# A nanobody against an aromatic surface of a Clostridium autolysin

Aromatic rings and charged groups ask different things of a binder. Rings offer broad surfaces to bury, while charges are costly to take out of water without a partner. This site on an autolysin from Clostridium mixes both across short strands and loops, so a nanobody had to suit the two at once.

Target sequence: MMKMKKIALGLVTLSMVSILAPATQVYAYYETKKIVIHPVNLLGEQIHGNIEIDAKVVKSSNSDDGYYSFDDPEIQGYRGTKNRIEKISDFKQSNVIVLTEKYECINGTSDVDKKWAYENGNWYYRNINGVYSHGWDKINNTWYFFDAWTSAMKTGWIPWDNKWYYMQADGSMATNAYIGGYYVGSDGAMIS

Starting nanobody: QVQLVESGGGLVQAEGSLRLSCLVSGDASAVQDIGWYRQAPGKQREFVARIEADGSITYADSVRGRFTISKDNSKKTLYLQMGSLQPEDTAVYYCRLKLMTVYWGQGTQVTVSS

Backbone model:
Amino acid sequence: MMKMKKIALGLVTLSMVSILAPATQVYAYYETKKIVIHPVNLLGEQIHGNIEIDAKVVKSSNSDDGYYSFDDPEIQGYRGTKNRIEKISDFKQSNVIVLTEKYECINGTSDVDKKWAYENGNWYYRNINGVYSHGWDKINNTWYFFDAWTSAMKTGWIPWDNKWYYMQADGSMATNAYIGGYYVGSDGAMIS
Amino acid sequence: QVQLVESGGGLVQAEGSLRLSCLVSGDASAVQDIGWYRQAPGKQREFVARIEADGSITYADSVRGRFTISKDNSKKTLYLQMGSLQPEDTAVYYCRLKLMTVYWGQGTQVTVSS
């Protein structure tokens, strides 16, 4: 049985204390270290090759704890994070520092940019920035239904507004058809 | 079985802020809308804010610009951020979820003192 190491909880008081701090404070010291950025979009897909940058390292003089301070490197068409802070809880254990950094696609905010994606056994309709369809959505003149919480495309019978609708195996709403002895009409609603 | 549990109510001074939460449990995949209603003593329950299935948001005129509705899908939680609170906002606030039928939470009391 593998033992889980308990991680020290909470933010260590590794605030970015000014080097002009009052005389009673423990001063953090600064160094620069090369780190590697693994840039991904908001869906976790890599958008650019890994990028080596210089990060400011702020360490407490009383521990091996600290943080990296950096700006995300610029990638055309994307917005990263300025003034990024990454906590270091065991600085001496790693010779390779790779940080996955999320970038927003600057033009990827509208419903018109959505595409079908298969993720973890489910179909989704979403854009590159992770804006997902939920509920009813008409896609290329065909109705689909997406779970209100997970956004997964639903199949099978869907209860809606005191009526029943059937989503076929490909997700499309059935119309003018018999489904297991029940008839759905031209608007997709089951006719009793 | 769907259940709604509100929290975050309490006593707050006028011009203060409060955030209400509504935790949704059970099979709620086919939500038509989810929102907040309120009922002040001696008054009828009234609409406050709602998120439709397509994500569109509607506010009652009395709260527009002061209240913000949102939800966190990963936590199945609906929020109401209430700012610039006034004594007339004093009420029991209810979470309402519409599936095939309508579900209500038990309500959470908000009291705004002058």

All structures and binding effects here are model predictions, and experiments might show otherwise. Numbering runs sequentially along each chain, without an antibody scheme. Residues numbered 134 and above belong to the target, and all substitutions were in the binder.

## The binder's three loops

The starting design had no reliably modelled position on the target. The first mutant combined S29->T and Q32->Y in CDR1 and was predicted to destabilize the complex. It had no dependable placement either, and neither substitution could be blamed individually.

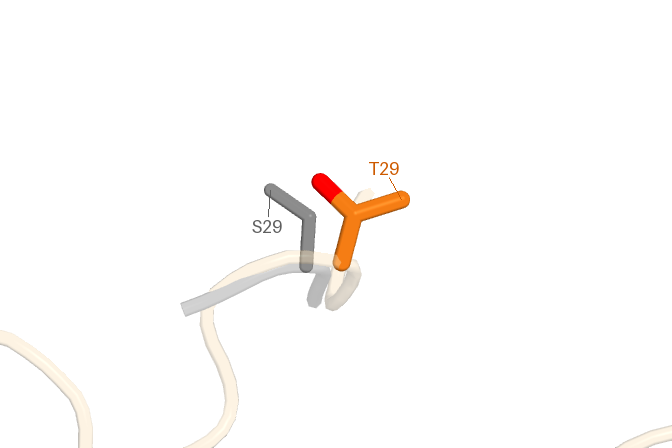
S29->T, with the old binder laid onto the new pose and no target residue near enough to draw; close-ups show old side chains in gray, new ones in orange and target residues in blue. Here and below, any dashes link polar atoms that lie close in one sampled model; a bond that most other predictions lack is treated as absent in the text.

In CDR3, M100->P was predicted to be harmful. Proline restricts the backbone and removes a hydrogen bond donor, but with the docking still uncertain, the cause was unclear.

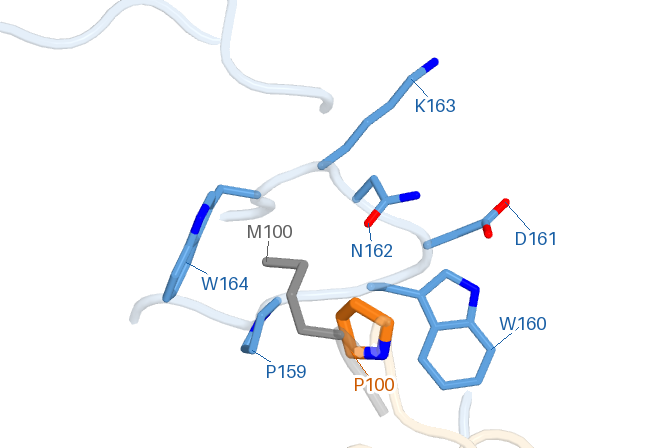
M100->P with target residues P159 through W164.

V31->P, in CDR1, was also predicted to destabilize the complex. Stiffening the loop here produced no trustworthy contacts.

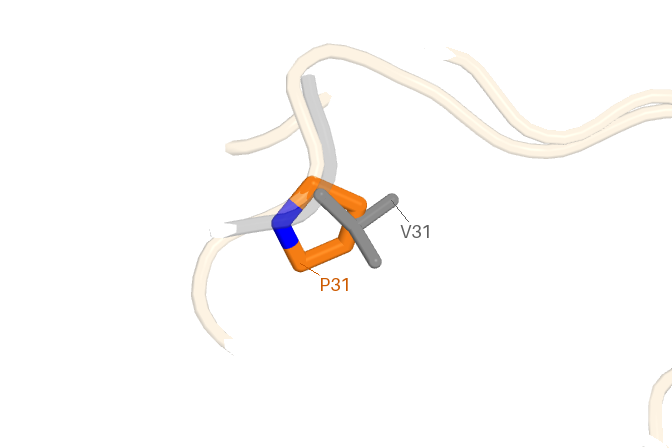
V31->P, with the old binder laid onto the new pose and no target residue close enough to show.

For A28->F, the prediction was harmful. The large ring at this CDR1 position left the binder's placement unresolved.

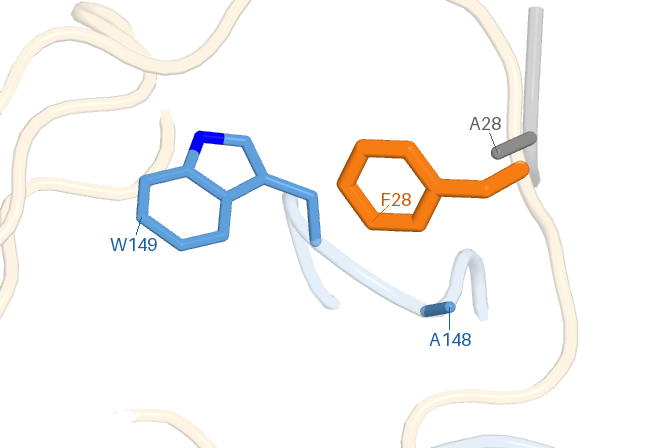
A28->F with target A148 and W149.

Next door, S29->L was predicted to be destabilizing. It traded a hydroxyl for a greasy branch, again without reliable contacts to explain the result.

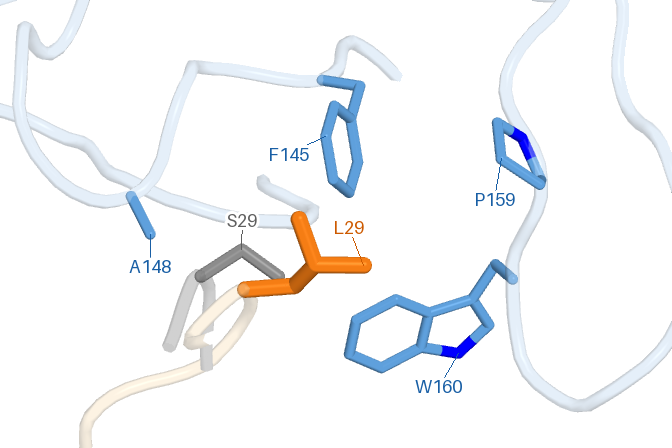
S29->L with target F145, A148, P159 and W160, the old binder laid onto the new pose.

Pairing A30->L in CDR1 with D54->S in CDR2 was predicted to be harmful. The mutant added hydrophobic surface and removed a charge, yet its docking remained uncertain. The starting sequence was still the best design so far.

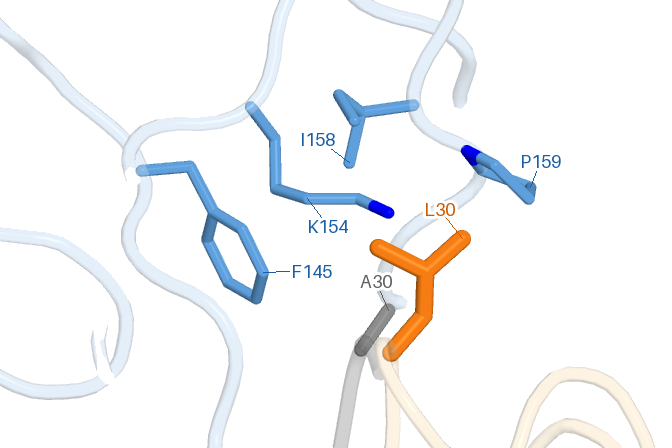
A30->L with target F145, K154, I158 and P159.

A30->F was predicted to stabilize the complex, and became the best design so far. The binder now had a credible placement, with F30 against the target's F145, K154, I158 and P159. An aromatic ring, a lysine's hydrocarbon stem and two aliphatic side chains make a good setting for phenylalanine, which probably supplied an anchor that alanine was too small to provide.

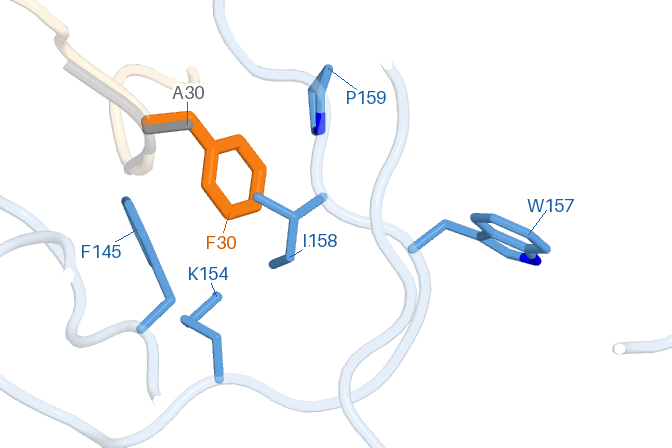
A30->F with target F145, K154, W157, I158 and P159.

## The CDR3 edge and the flanks of CDR1

On this F30 background, M100->Q was predicted to be harmless, with no clear gain, and was not kept. Methionine had touched the target's P159, W160 and N162, whereas glutamine touched only P159. The binder's Q32 also lost a hydrogen bond to the D161 backbone, so these contacts seemed dispensable.

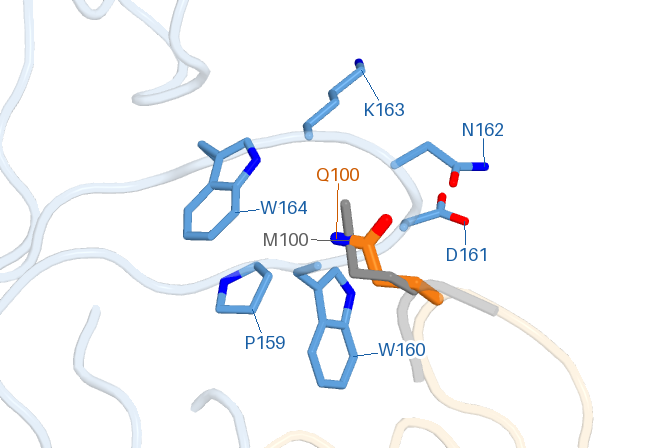
M100->Q with target residues P159 through W164.

A28->K was predicted to destabilize the complex severely. The backbone of A28 had hydrogen bonded to the target's W149, but the mutant could no longer be placed reliably. Lysine has the same backbone groups, so that bond alone did not explain the result. Its bulk or charge may have been hard to accommodate.

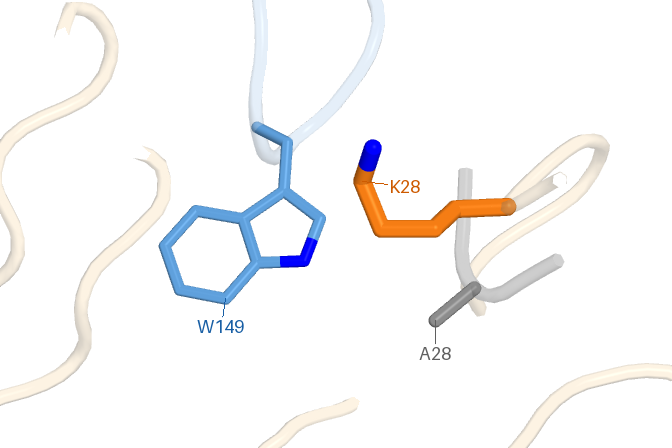
A28->K with target W149.

The prediction for Q32->S was very harmful. Glutamine had rested against the target's W160 and D161 and hydrogen bonded to the D161 backbone. With serine the docking became uncertain, perhaps because so short a side chain could not span the gap.

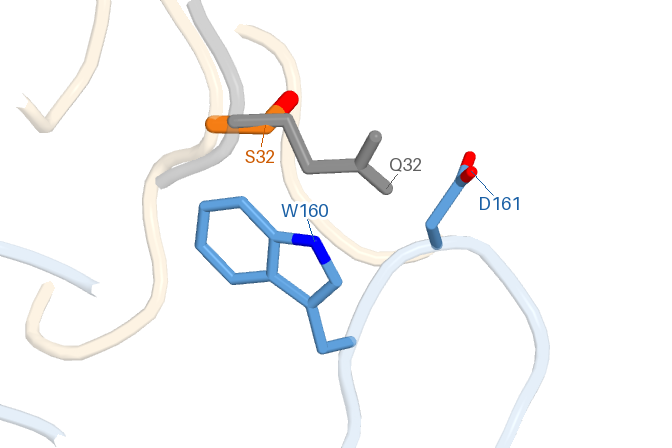
Q32->S with target W160 and D161.

## CDR2 and the middle of CDR1

A53->V, in CDR2, was predicted to be helpful and joined F30 in the best design so far. Alanine had reached only the target's W160, while valine also met H134, G135 and A148. Its two extra methyl groups plausibly filled spare room between these residues. Elsewhere, the binder's A28 gained contact with W149.

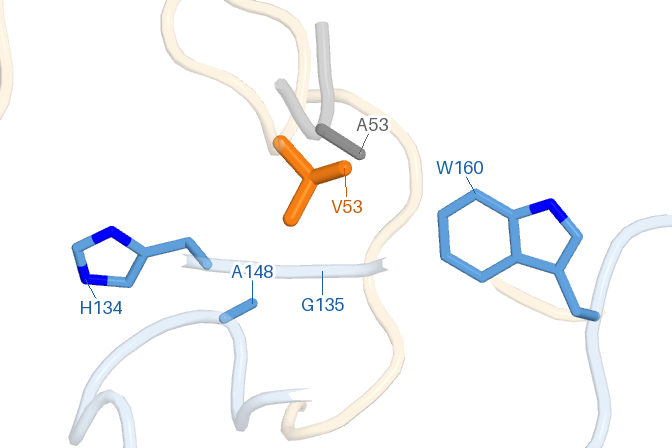
A53->V with target H134, G135, A148 and W160.

F30->L was predicted to destabilize the complex strongly. Leucine touched the same target residues, F145, K154, I158 and P159, but the binder's S29 lost its hydrogen bond to D147. The broad, flat ring may both fill this patch better and hold the neighboring loop in place. Having the same neighbors did not mean having the same fit.

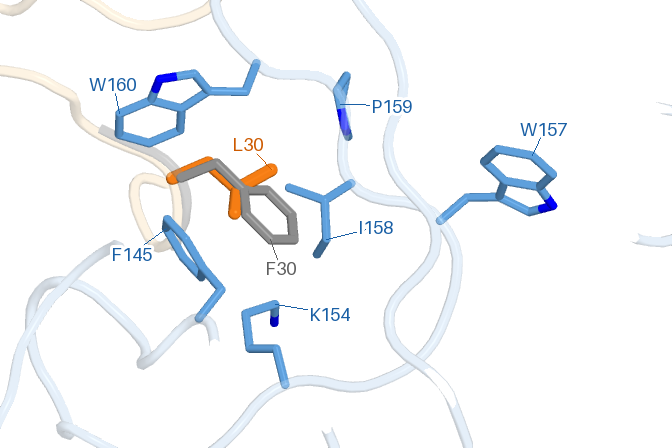
F30->L with target F145, K154, W157, I158, P159 and W160.

Q32->E was predicted to leave stability about unchanged and was not carried forward. In the V53 background, glutamine touched only the target's W160. Glutamate kept that contact and added a hydrogen bond to the D161 backbone, but brought its negative charge close to that aspartate. The bond and the repulsion may have cancelled.

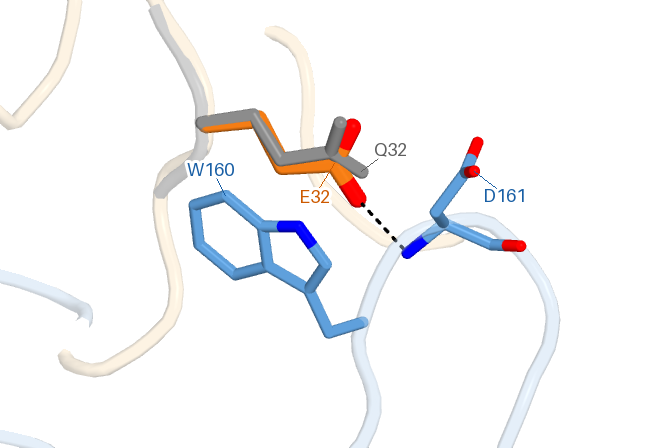
Q32->E with target W160 and D161.

V53->E was likewise predicted to be harmless, and valine stayed. Glutamate kept the target's G135 and W160, gave up H134 and A148, and reached W136, hydrogen bonding to its backbone. The binder's A28 lost its packing with W149. A new polar contact apparently could make up for lost packing, so position 53 was not strictly hydrophobic.

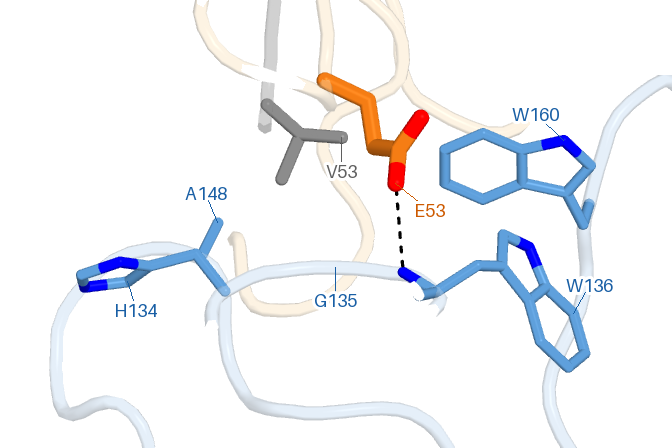
V53->E with target H134, G135, W136, A148 and W160.

## CDR1 and CDR3 along the tryptophans

Together, V31->M and M100->Q were predicted to stabilize the complex, and both entered the best design so far. V31 had touched only the target's A148, and the longer methionine also reached W149, whose ring suits a flexible, sulfur-containing chain. Meanwhile, the binder's A28 lost both its packing and its hydrogen bond with W149.

At position 100, glutamine kept P159 and exchanged packing with W160 and N162 for a hydrogen bond to the N162 backbone. M100->Q had been neutral alone, but in an earlier background and without that bond, so the gain could not be assigned to either substitution.

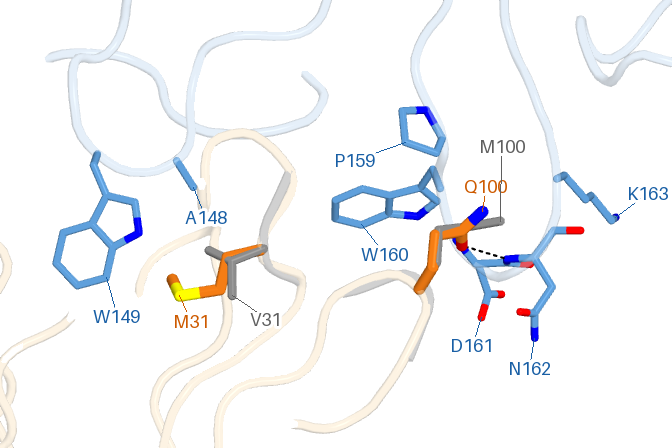
V31->M and M100->Q with target A148, W149 and P159 through K163.

Q32->Y, now on its own, was predicted to be very harmful. Glutamine had lain against the target's W160 and D161, but tyrosine only grazed W160, and the binder shifted. V53 lost G135, Q100 lost P159, and framework N73 lost its hydrogen bond to the target's H134. The ring was probably too bulky to sit where glutamine had.

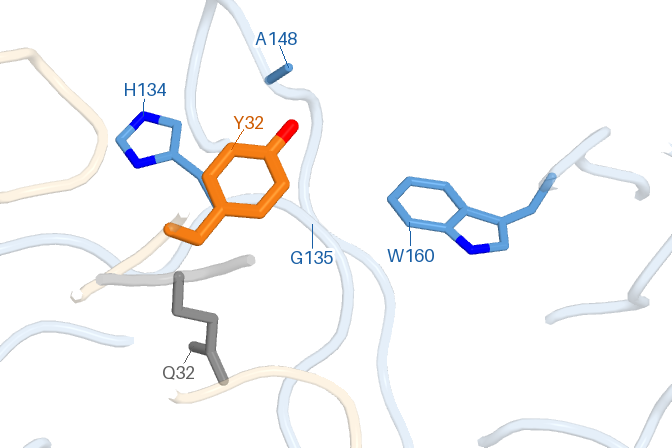
Q32->Y with target H134, G135, A148 and W160, the old binder laid onto the new pose.

With Q32->N, the complex was predicted to be greatly destabilized. Asparagine keeps the amide and is just one methylene shorter, yet the contacts with the target's W160 and D161 gave way to an uncertain placement. Since serine had also fared badly while glutamate was tolerated, reach seemed to matter more than the amide itself.

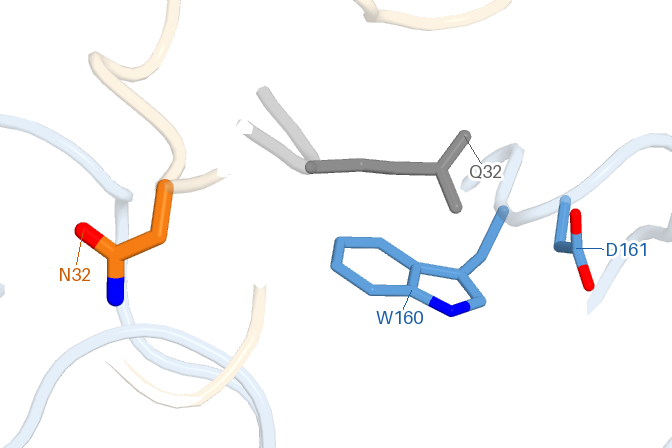
Q32->N with target W160 and D161, the mutant laid onto the earlier design's pose.

## The whole interface

The best design overall carried A30->F, V31->M, A53->V and M100->Q. It was predicted to form a far more stable complex than the start, although its modelled interface was only moderately certain.

Final nanobody: QVQLVESGGGLVQAEGSLRLSCLVSGDASFMQDIGWYRQAPGKQREFVARIEVDGSITYADSVRGRFTISKDNSKKTLYLQMGSLQPEDTAVYYCRLKLQTVYWGQGTQVTVSS

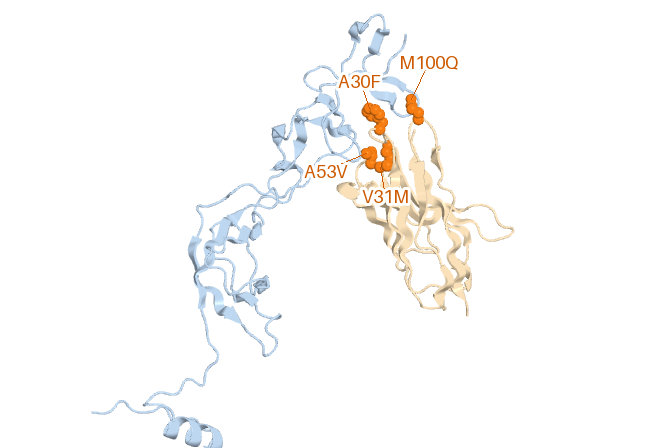
The final complex, with the target in pale blue, the binder in pale orange and the substituted side chains as orange spheres.

The predictions favor an interface built around CDR1, with phenylalanine at binder position 30 against the target's F145, K154, I158 and P159. Position 32 suits a slender polar side chain long enough to reach W160 and D161, such as glutamine or glutamate. Position 53 benefits from more than alanine, with valine and glutamate doing about equally well.

Methionine at 31 and glutamine at 100 are favored as a pair, meeting the target's W149 and N162 respectively. In the final model, the binder's V24, I34, K71, N73 and K76 also surround W149, while S29 hydrogen bonds to D147 and the A148 backbone. Those first five positions were never varied, so their needs remain untested.

The predictions argue most strongly against leucine at 30, lysine at 28, and serine, asparagine or tyrosine at 32. With less certainty, because those mutants were never placed reliably, they also discourage phenylalanine at 28, leucine at 29, and proline at 31 or 100.